The target is a bacterial toxin of the RelE/ParE family, from a type II toxin-antitoxin system; the sequence here may be one domain of the protein.

Target sequence: MYRIKIEKAATRVLKELSVAERVRIVQAIDGLKTNPHPHGAVKLSGGQGLYRLRSGDYRVIYRIENAELLVLVVKVGHRREVYR

Starting binder, a nanobody: AVQLQASGGGFVQPGGSLRLSCAASGFTSSDYDMGWFRQAPGKEREFVSAIIIVFDLTYYADSVKGRFTISRDNSKNTVYLQMNSLRAEDTATYYCARSPRFNVVGYYKTSVYDVWGQGTQVTVSS

Predicted structure:
């Protein structure tokens, strides 16, 4: 349903993770194709239309472009660092 | 309709080269993990190569490393397999395939692919 694009900064983080962490996070990102509002995803404050999805100690930050049926993954990071 | 069509096969002498094309229709191939497999008569379909979108990485079976190169041209919605230094054991029907999911491991398994093209025959003999 939705197309997924992943920004290069997020891809770089994913490559550095363990296989188990990558599998978990990539599965969560893959699920956004059919449901960009999964249970546990939250809209972030700040008026930028960003959403956060948790995966273990990591967070996936993404934007939804409904007119284009596109989910853009803008950032992936450890929960202590992803908002910097 | 979602379809894949492999083409570019033929007869070639050992040491020769061919380039296979996998044209996608009904979907954007750059949004999916894509793979090449081959099957010789009486044998099971075996992994040849894959291009993995999330990591922008390519993978190859050990038997083809250094000789085959997978690539894509997004403007043509097409995935390619450049085959160099062909050997008799490369003789097979070659298939391209699409995975409906992003893969981290398991890209070599036929079971992770949901759409398969019709095959194109590659025959390597003197």
């Amino acid at each position: 349903m939705y197309r997924i694009k992943i920004e290069k900064a997020a891809t770089r983080v994913l490559k550095e993770l363990s296989v188990a962490e990558r599998v978990r996070i990539v599965q969560a990102i893959d699920g956004l194709k059919t449901n960009p509002h999964p249970h546990g995803a939250v809209k972030l404050s700040g008026g930028q239309g960003l959403y956060r999805l948790r995966s273990g100690d990591y967070r996936v930050i993404y934007r939804i472009e409904n007119a284009e049926l596109l989910v853009l993954v803008v950032k992936v990071g450890h929960r202590r660092e992803v908002y910097r | 309709a979602v379809q894949l069509q492999a083409s570019g096969g033929g007869f070639v002498q050992p040491g020769g080269s061919l380039r296979l094309s996998c044209a996608a229709s009904g979907f954007t191939s750059s949004d999916y993990d894509m793979g090449w497999f081959r099957q010789a008569p009486g044998k099971e379909r075996e992994f040849v190569s894959a291009i993995i979108i999330v990591f922008d990485l390519t993978y190859y079976a050990d038997s083809v490393k250094g000789r085959f190169t997978i690539s894509r041209d997004n403007s043509k919605n097409t995935v390619y397999l450049q085959m160099n230094s062909l050997r008799a054991e490369d003789t097979a029907t070659y298939y391209c395939a699409r995975s409906p999911r992003f893969n981290v491991v398991g890209y070599y398994k036929t079971s992770v692919y949901d759409v398969w093209g019709q095959g194109t025959q590659v025959t390597v003999s003197s």

The site spans a strand and neighbouring helices of the target. Hydrophobic residues such as Ile4, Ile6, Leu14, Val23, Val26 and Ile29 lie among charged ones, including Arg3, Lys15, Arg22, Asp30 and Lys33. The nanobody approaches with its three binding loops, CDR1, CDR2 and CDR3, and is numbered sequentially along its chain.

All structures are computed, and each substitution's effect is inferred from a predicted interface rather than measured. Each variant is built on the running best and compared with it.

## Variant 1: D33M + V104P + V105I

With D33M + V104P + V105I, predicted affinity is much higher. In CDR3, Val104 lay against target Arg22, Val23 and Val26; proline keeps both valines and trades Arg22 for Gln27. Binder Val105 only grazed target Val19, whereas isoleucine rests on Val23. Position 33 in CDR1 has no stable contact either way. Binder Phe55 also shifts from target Lys15 and Arg22 toward Ile6 and Ile29. Better hydrophobic packing is a plausible cause, though no single substitution can take the credit. All three are carried forward.

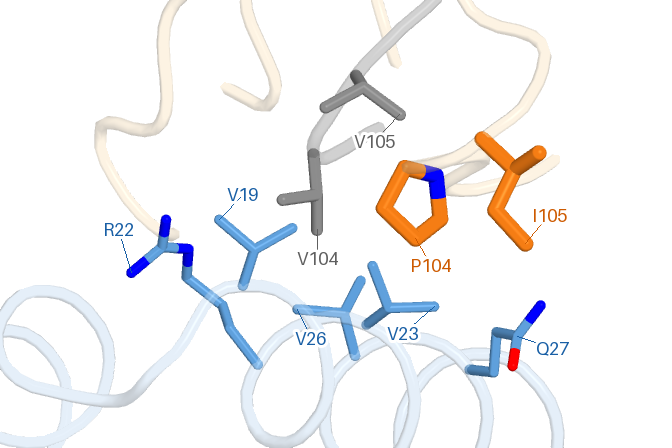
V104P and V105I near target Val23, Val26 and Gln27, with old side chains in gray, new ones in orange and target residues in blue. Only one of the repeated predictions is pictured each time, with dashes for its possible hydrogen bonds; the text follows the consensus of the predictions, so the two can differ.

## Variant 2: Y32R + P100G + F102L

Y32R + P100G + F102L is predicted to impair binding greatly. In CDR1, a tyrosine without lasting contacts becomes an arginine close to target Lys33, a like charge. Binder position 100 loses its backbone hydrogen bond to that lysine. Binder Phe102 covered target Ile4, Asp30 and Lys33, while leucine meets Val26 and Asp30. Repulsion and lost contacts may both contribute.

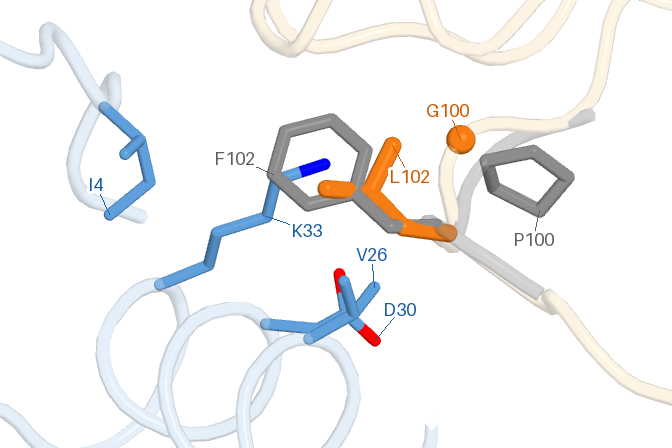
F102L and P100G with target Ile4, Val26, Asp30 and Lys33.

## Variant 3: R101G

With R101G, computed binding goes down sharply. Arg101 in CDR3 lay against target Asp30 and formed a salt bridge with it; glycine only brushes Asp30 and Lys33. Removing a positive charge beside an acidic residue is a likely cost, and glycine may also loosen the loop.

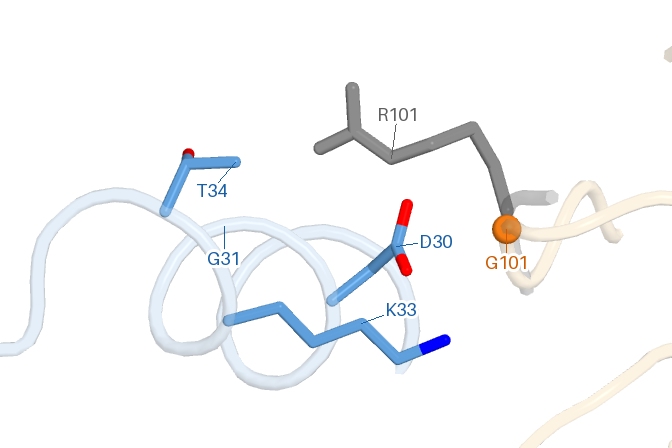
R101G beside target Asp30, Gly31, Lys33 and Thr34.

## Variant 4: P104G

P104G lowers predicted affinity. The binder's proline covered target Val23, Val26 and Gln27, but glycine scarcely reaches Val23. The ring probably supplies both a nonpolar surface against this helix and a restraint on the CDR3 backbone.

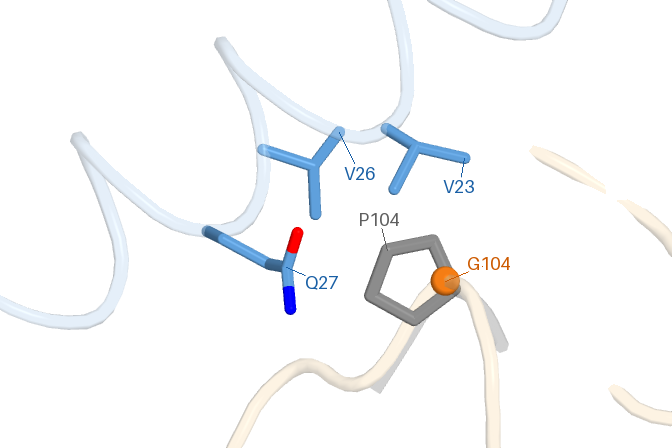
P104G with target Val23, Val26 and Gln27.

## Variant 5: D56Y + P100L + F102W

For D56Y + P100L + F102W, computed binding goes down. In CDR2, tyrosine lies against target Leu14 and Lys15 but cannot keep the aspartate's salt bridge to Lys15. Binder Leu100 adds contact with target Met1, and binder Trp102 extends to target Ile6, Val26 and Ile29. Meanwhile, binder Leu57 and Ile105 lose their packing on target Arg22 and Val23, respectively. Bigger side chains can add contacts without improving the interface as a whole.

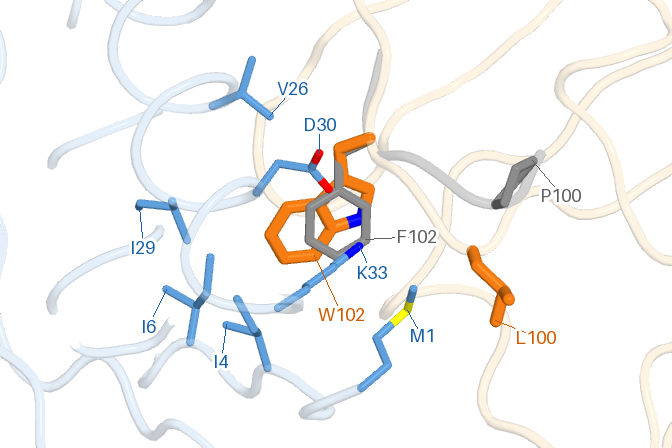
F102W and P100L among target residues including Met1, Ile4, Ile6, Asp30 and Lys33.

## Variant 6: D31N + I52L + F102I

D31N + I52L + F102I is predicted to impair binding. Position 31 in CDR1 exchanges target Arg3 and Lys33 for Ile4, while position 52 in CDR2 remains at the fringe of target Val26. Binder Ile102 retains only packing against target Asp30, and binder Arg101 loses its salt bridge to that residue. The thinner contacts around Asp30 may explain the loss, as may removing a negative charge near Arg3.

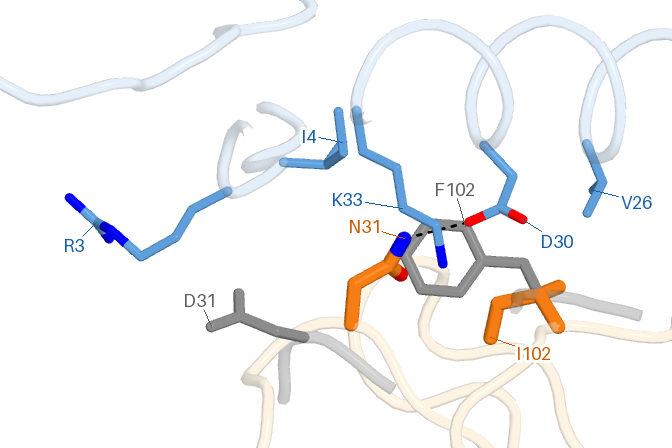
D31N and F102I with target Arg3, Ile4, Val26, Asp30 and Lys33.

## Variant 7: S29V

S29V is predicted to improve binding. Neither serine nor valine at this CDR1 position holds a contact with the target, so the contacts do not explain the gain. An effect on loop shape is possible. Val29 joins the running best.

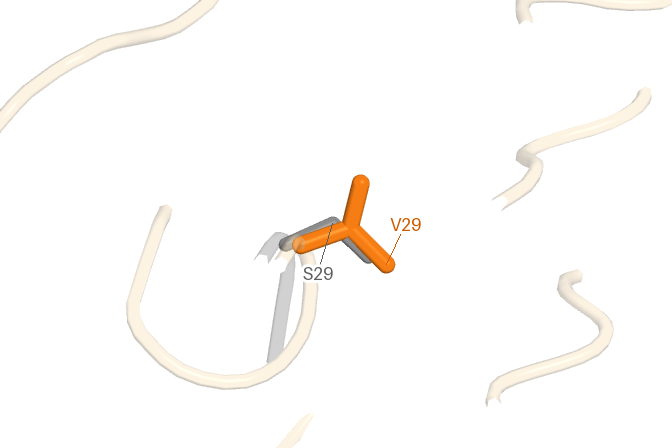
S29V, with no target residue close enough to be drawn.

## Variant 8: F55I

With F55I, predicted affinity is much lower. Phe55 in CDR2 sat against target Ile6, Leu14, Val26 and Ile29. Isoleucine keeps Leu14 and Val26 and picks up Arg22, but misses Ile6 and Ile29. Binder Asp56 also loses its salt bridge and backbone hydrogen bond to target Lys15. The shorter, branched side chain seems unable to span this hydrophobic patch.

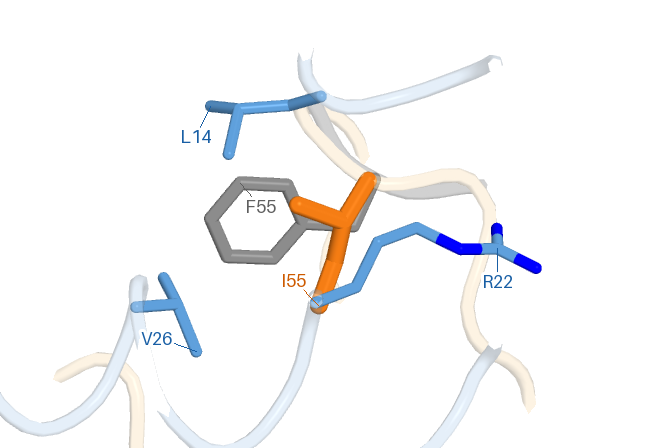
F55I with target Leu14, Arg22 and Val26, the old binder laid onto the new pose.

## Variant 9: F102K

F102K sends computed binding far down. The binder's phenylalanine lay against target Ile4, Asp30 and Lys33, with a backbone hydrogen bond to Asp30. The lysine variant cannot be placed reliably, so its contacts are unknown. Replacing a nonpolar ring with a positive charge near target Lys33 is plausibly unfavorable.

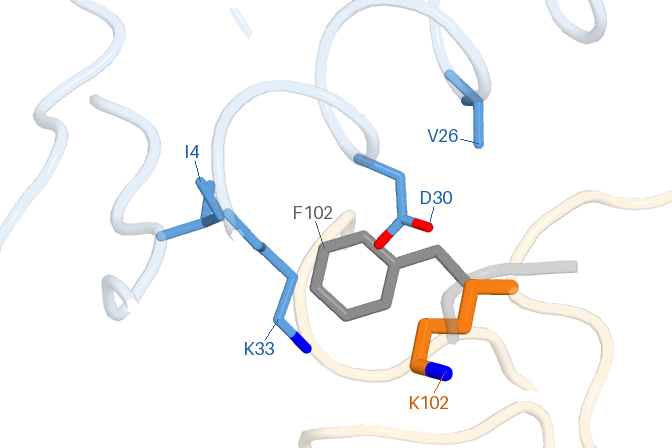
F102K with target Ile4, Val26, Asp30 and Lys33.

## Variant 10: P100R + R101G + I105G

P100R + R101G + I105G is predicted to impair binding severely. Binder position 100 loses its backbone hydrogen bond to target Lys33, position 101 its salt bridge and hydrogen bond to target Asp30, and position 105 its packing on target Val23. R101G was very costly alone and might account for the result; the share of the other two is unknown.

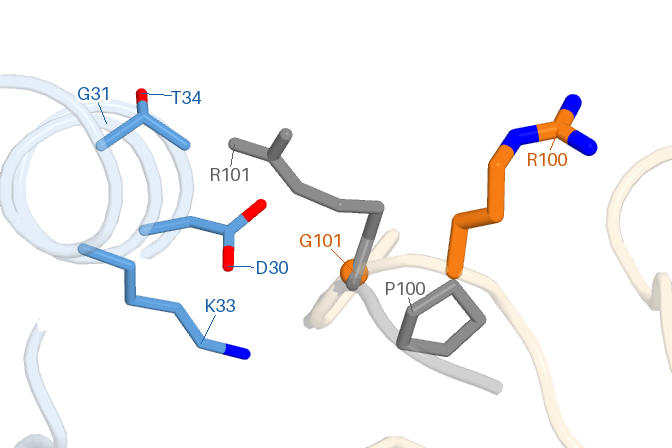
R101G and P100R near target Asp30, Gly31, Lys33 and Thr34.

## Variant 11: V54A + F102W + P104V

For V54A + F102W + P104V, predicted affinity is far lower. Alanine in CDR2 gives up the valine's contact with target Lys5, and binder Val104 lacks the proline's contact with target Val26. Binder Trp102 adds target Ile6 and Val26, but its neighbour Arg101 loses a hydrogen bond to the backbone of target Asp30. As in variant 5, tryptophan comes with other substitutions, so its own effect is unresolved.

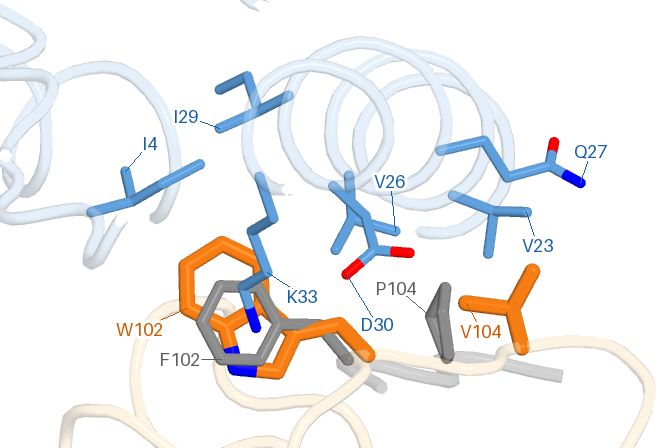
F102W and P104V among target residues including Ile4, Val23, Val26, Gln27 and Asp30.

## Variant 12: L57A

With L57A, computed binding goes down. Leu57 in CDR2 leaned on target Arg22, whereas alanine makes no lasting contact. Binder Asp56 also loses its backbone hydrogen bond to target Lys15. Arginine has a hydrocarbon stem below its charged tip, which probably suits a nonpolar partner long enough to reach it.

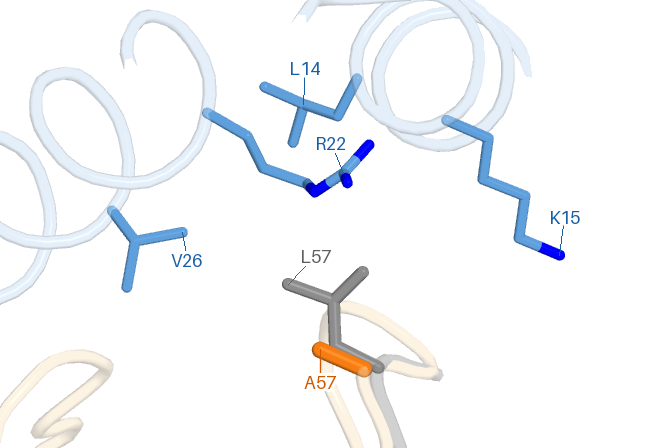
L57A with target Leu14, Lys15, Arg22 and Val26.

## Variant 13: V112S

V112S leaves predicted affinity about the same. This CDR3 position has no persistent target contact with either side chain. Binder Arg101 loses its hydrogen bond to the backbone of target Asp30, apparently at little cost. The running best keeps valine.

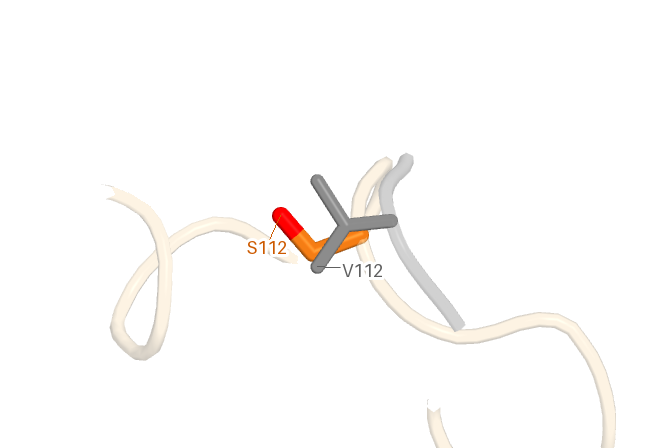
V112S, with no target residue near enough to show.

## Variant 14: D31Y + P100E + P104L

D31Y + P100E + P104L lowers predicted affinity. Binder Tyr31 replaces the salt bridge to target Arg3 with a hydrogen bond and adds packing on Lys5. Binder Glu100 keeps the backbone bond to target Lys33 and reaches Met1, while binder Leu104 trades target Gln27 for Arg22. Losing a charge pair and two loop-stiffening prolines may outweigh the new contacts, but these effects cannot be separated.

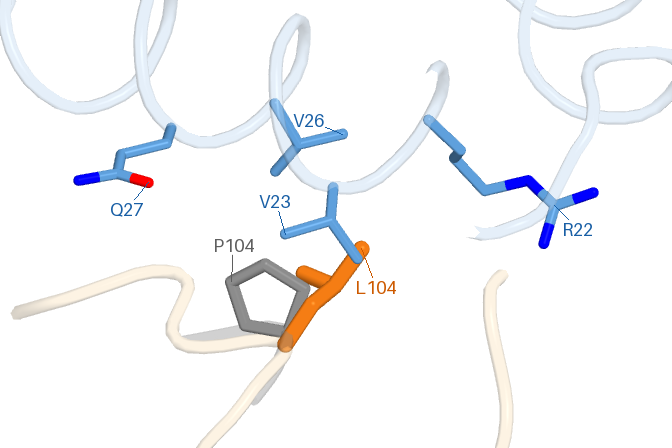
P104L with target Arg22, Val23, Val26 and Gln27.

## Variant 15: R101K

With R101K, computed binding is essentially unchanged. The binder's arginine packed against target Asp30 and made a salt bridge and a hydrogen bond with it; lysine only skims Asp30 and Lys33. Since glycine was so costly here, a long, positive side chain may matter more than those particular bonds. Arginine stays in the running best.

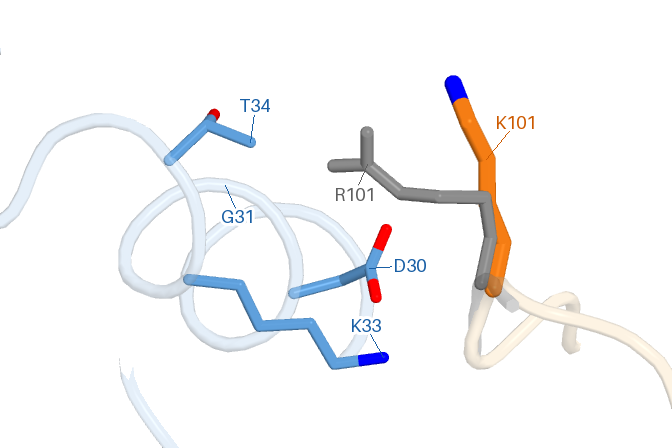
R101K beside target Asp30, Gly31, Lys33 and Thr34.

## Variant 16: F55V

F55V is predicted to impair binding greatly. Like isoleucine, valine meets target Leu14, Arg22 and Val26 but loses Ile6 and Ile29. Binder Asp56 loses packing and a backbone hydrogen bond with target Lys15, and binder Arg72 now sits near that like charge. Again, a smaller side chain appears to leave the patch underfilled.

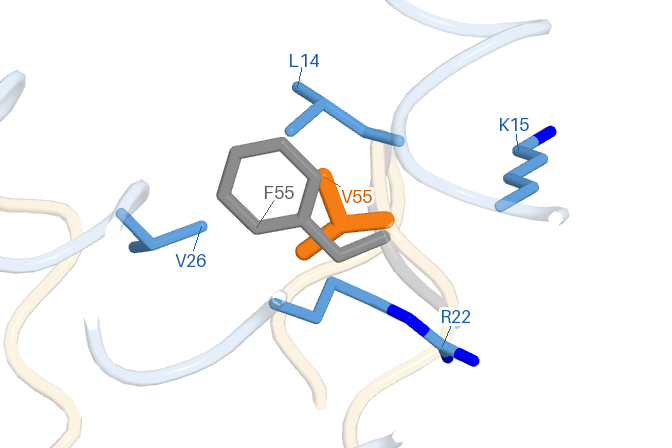
F55V with target Leu14, Lys15, Arg22 and Val26, the old binder overlaid on the new pose.

## Variant 17: R101Y + F102K + I105W

With R101Y + F102K + I105W, predicted affinity is much lower. The original CDR3 residues together engaged target Ile4, Val23, Asp30 and Lys33. The new complex is too uncertain for contacts to be assigned. F102K alone behaved the same way, so little can be learned about the other two substitutions.

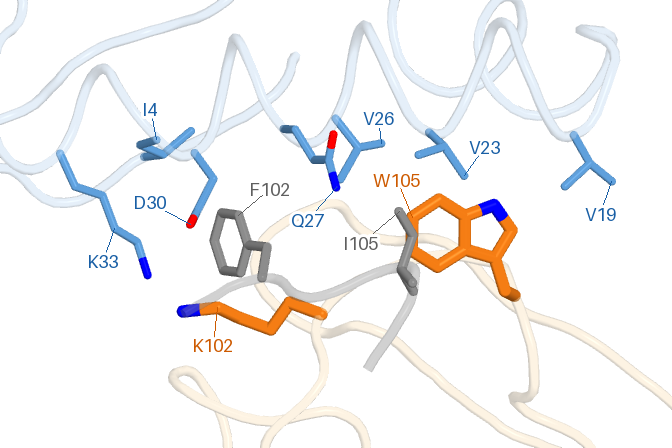
F102K and I105W among target residues including Ile4, Val23, Asp30 and Lys33.

## Variant 18: F55W

After F55W, computed binding goes down steeply. Tryptophan keeps the phenylalanine's contacts with target Ile6, Leu14, Val26 and Ile29 and adds Thr11. However, binder Asp56 loses packing and its backbone hydrogen bond with target Lys15. Both smaller and larger replacements disturb this neighbour, suggesting that phenylalanine fills the patch while leaving CDR2 well seated.

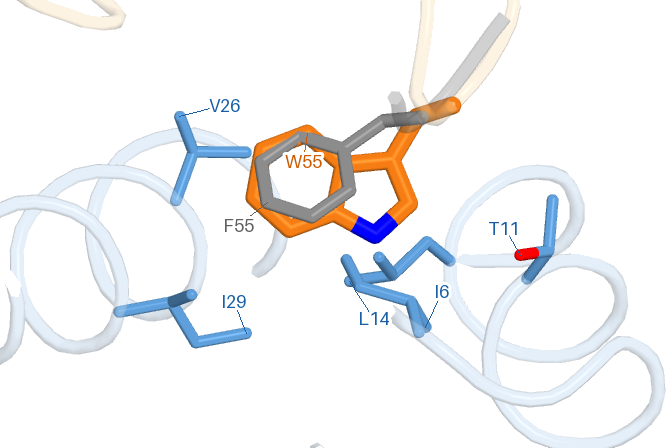
F55W with target Ile6, Thr11, Leu14, Val26 and Ile29.

## What this target wants from a binder

The overall best is variant 7, which carries S29V + D33M + V104P + V105I. Its predicted affinity is much higher than that of the starting nanobody, and its interface is modelled with confidence.

Final sequence: AVQLQASGGGFVQPGGSLRLSCAASGFTVSDYMMGWFRQAPGKEREFVSAIIIVFDLTYYADSVKGRFTISRDNSKNTVYLQMNSLRAEDTATYYCARSPRFNPIGYYKTSVYDVWGQGTQVTVSS

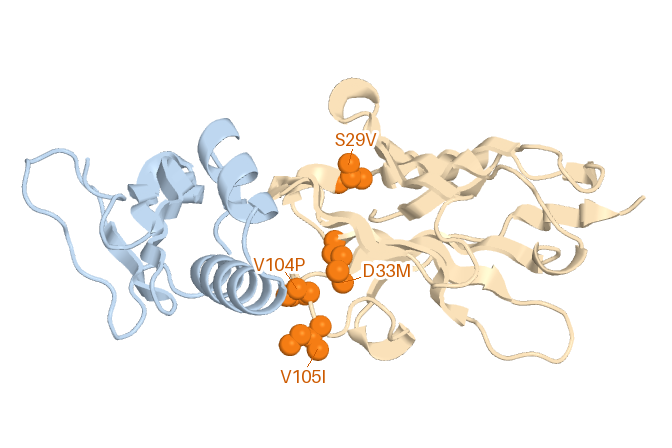
The whole final complex, with the target in pale blue, the binder in pale orange and side chains that differ from the start as orange spheres.

The predictions favor an interface built around two binder phenylalanines: Phe55 on target Ile6, Leu14, Val26 and Ile29, and Phe102 against target Ile4, Asp30 and Lys33. Beside them, they favor arginine or lysine at binder position 101 near target Asp30, proline at 104 on the target helix, and leucine at 57 against target Arg22. Binder Val29 is preferred to serine despite making no direct contact.

The evidence is less direct for the binder's Asp31 and Asp56, which pair with target Arg3 and Lys15, and for its Met33, Pro100 and Ile105, because these positions changed only in combinations.

The predictions argue against smaller or larger side chains at binder position 55, lysine at 102, glycine at 101 or 104, and alanine at 57. They favor closely fitted nonpolar side chains with complementary charges nearby, and give no sign that extra bulk alone helps.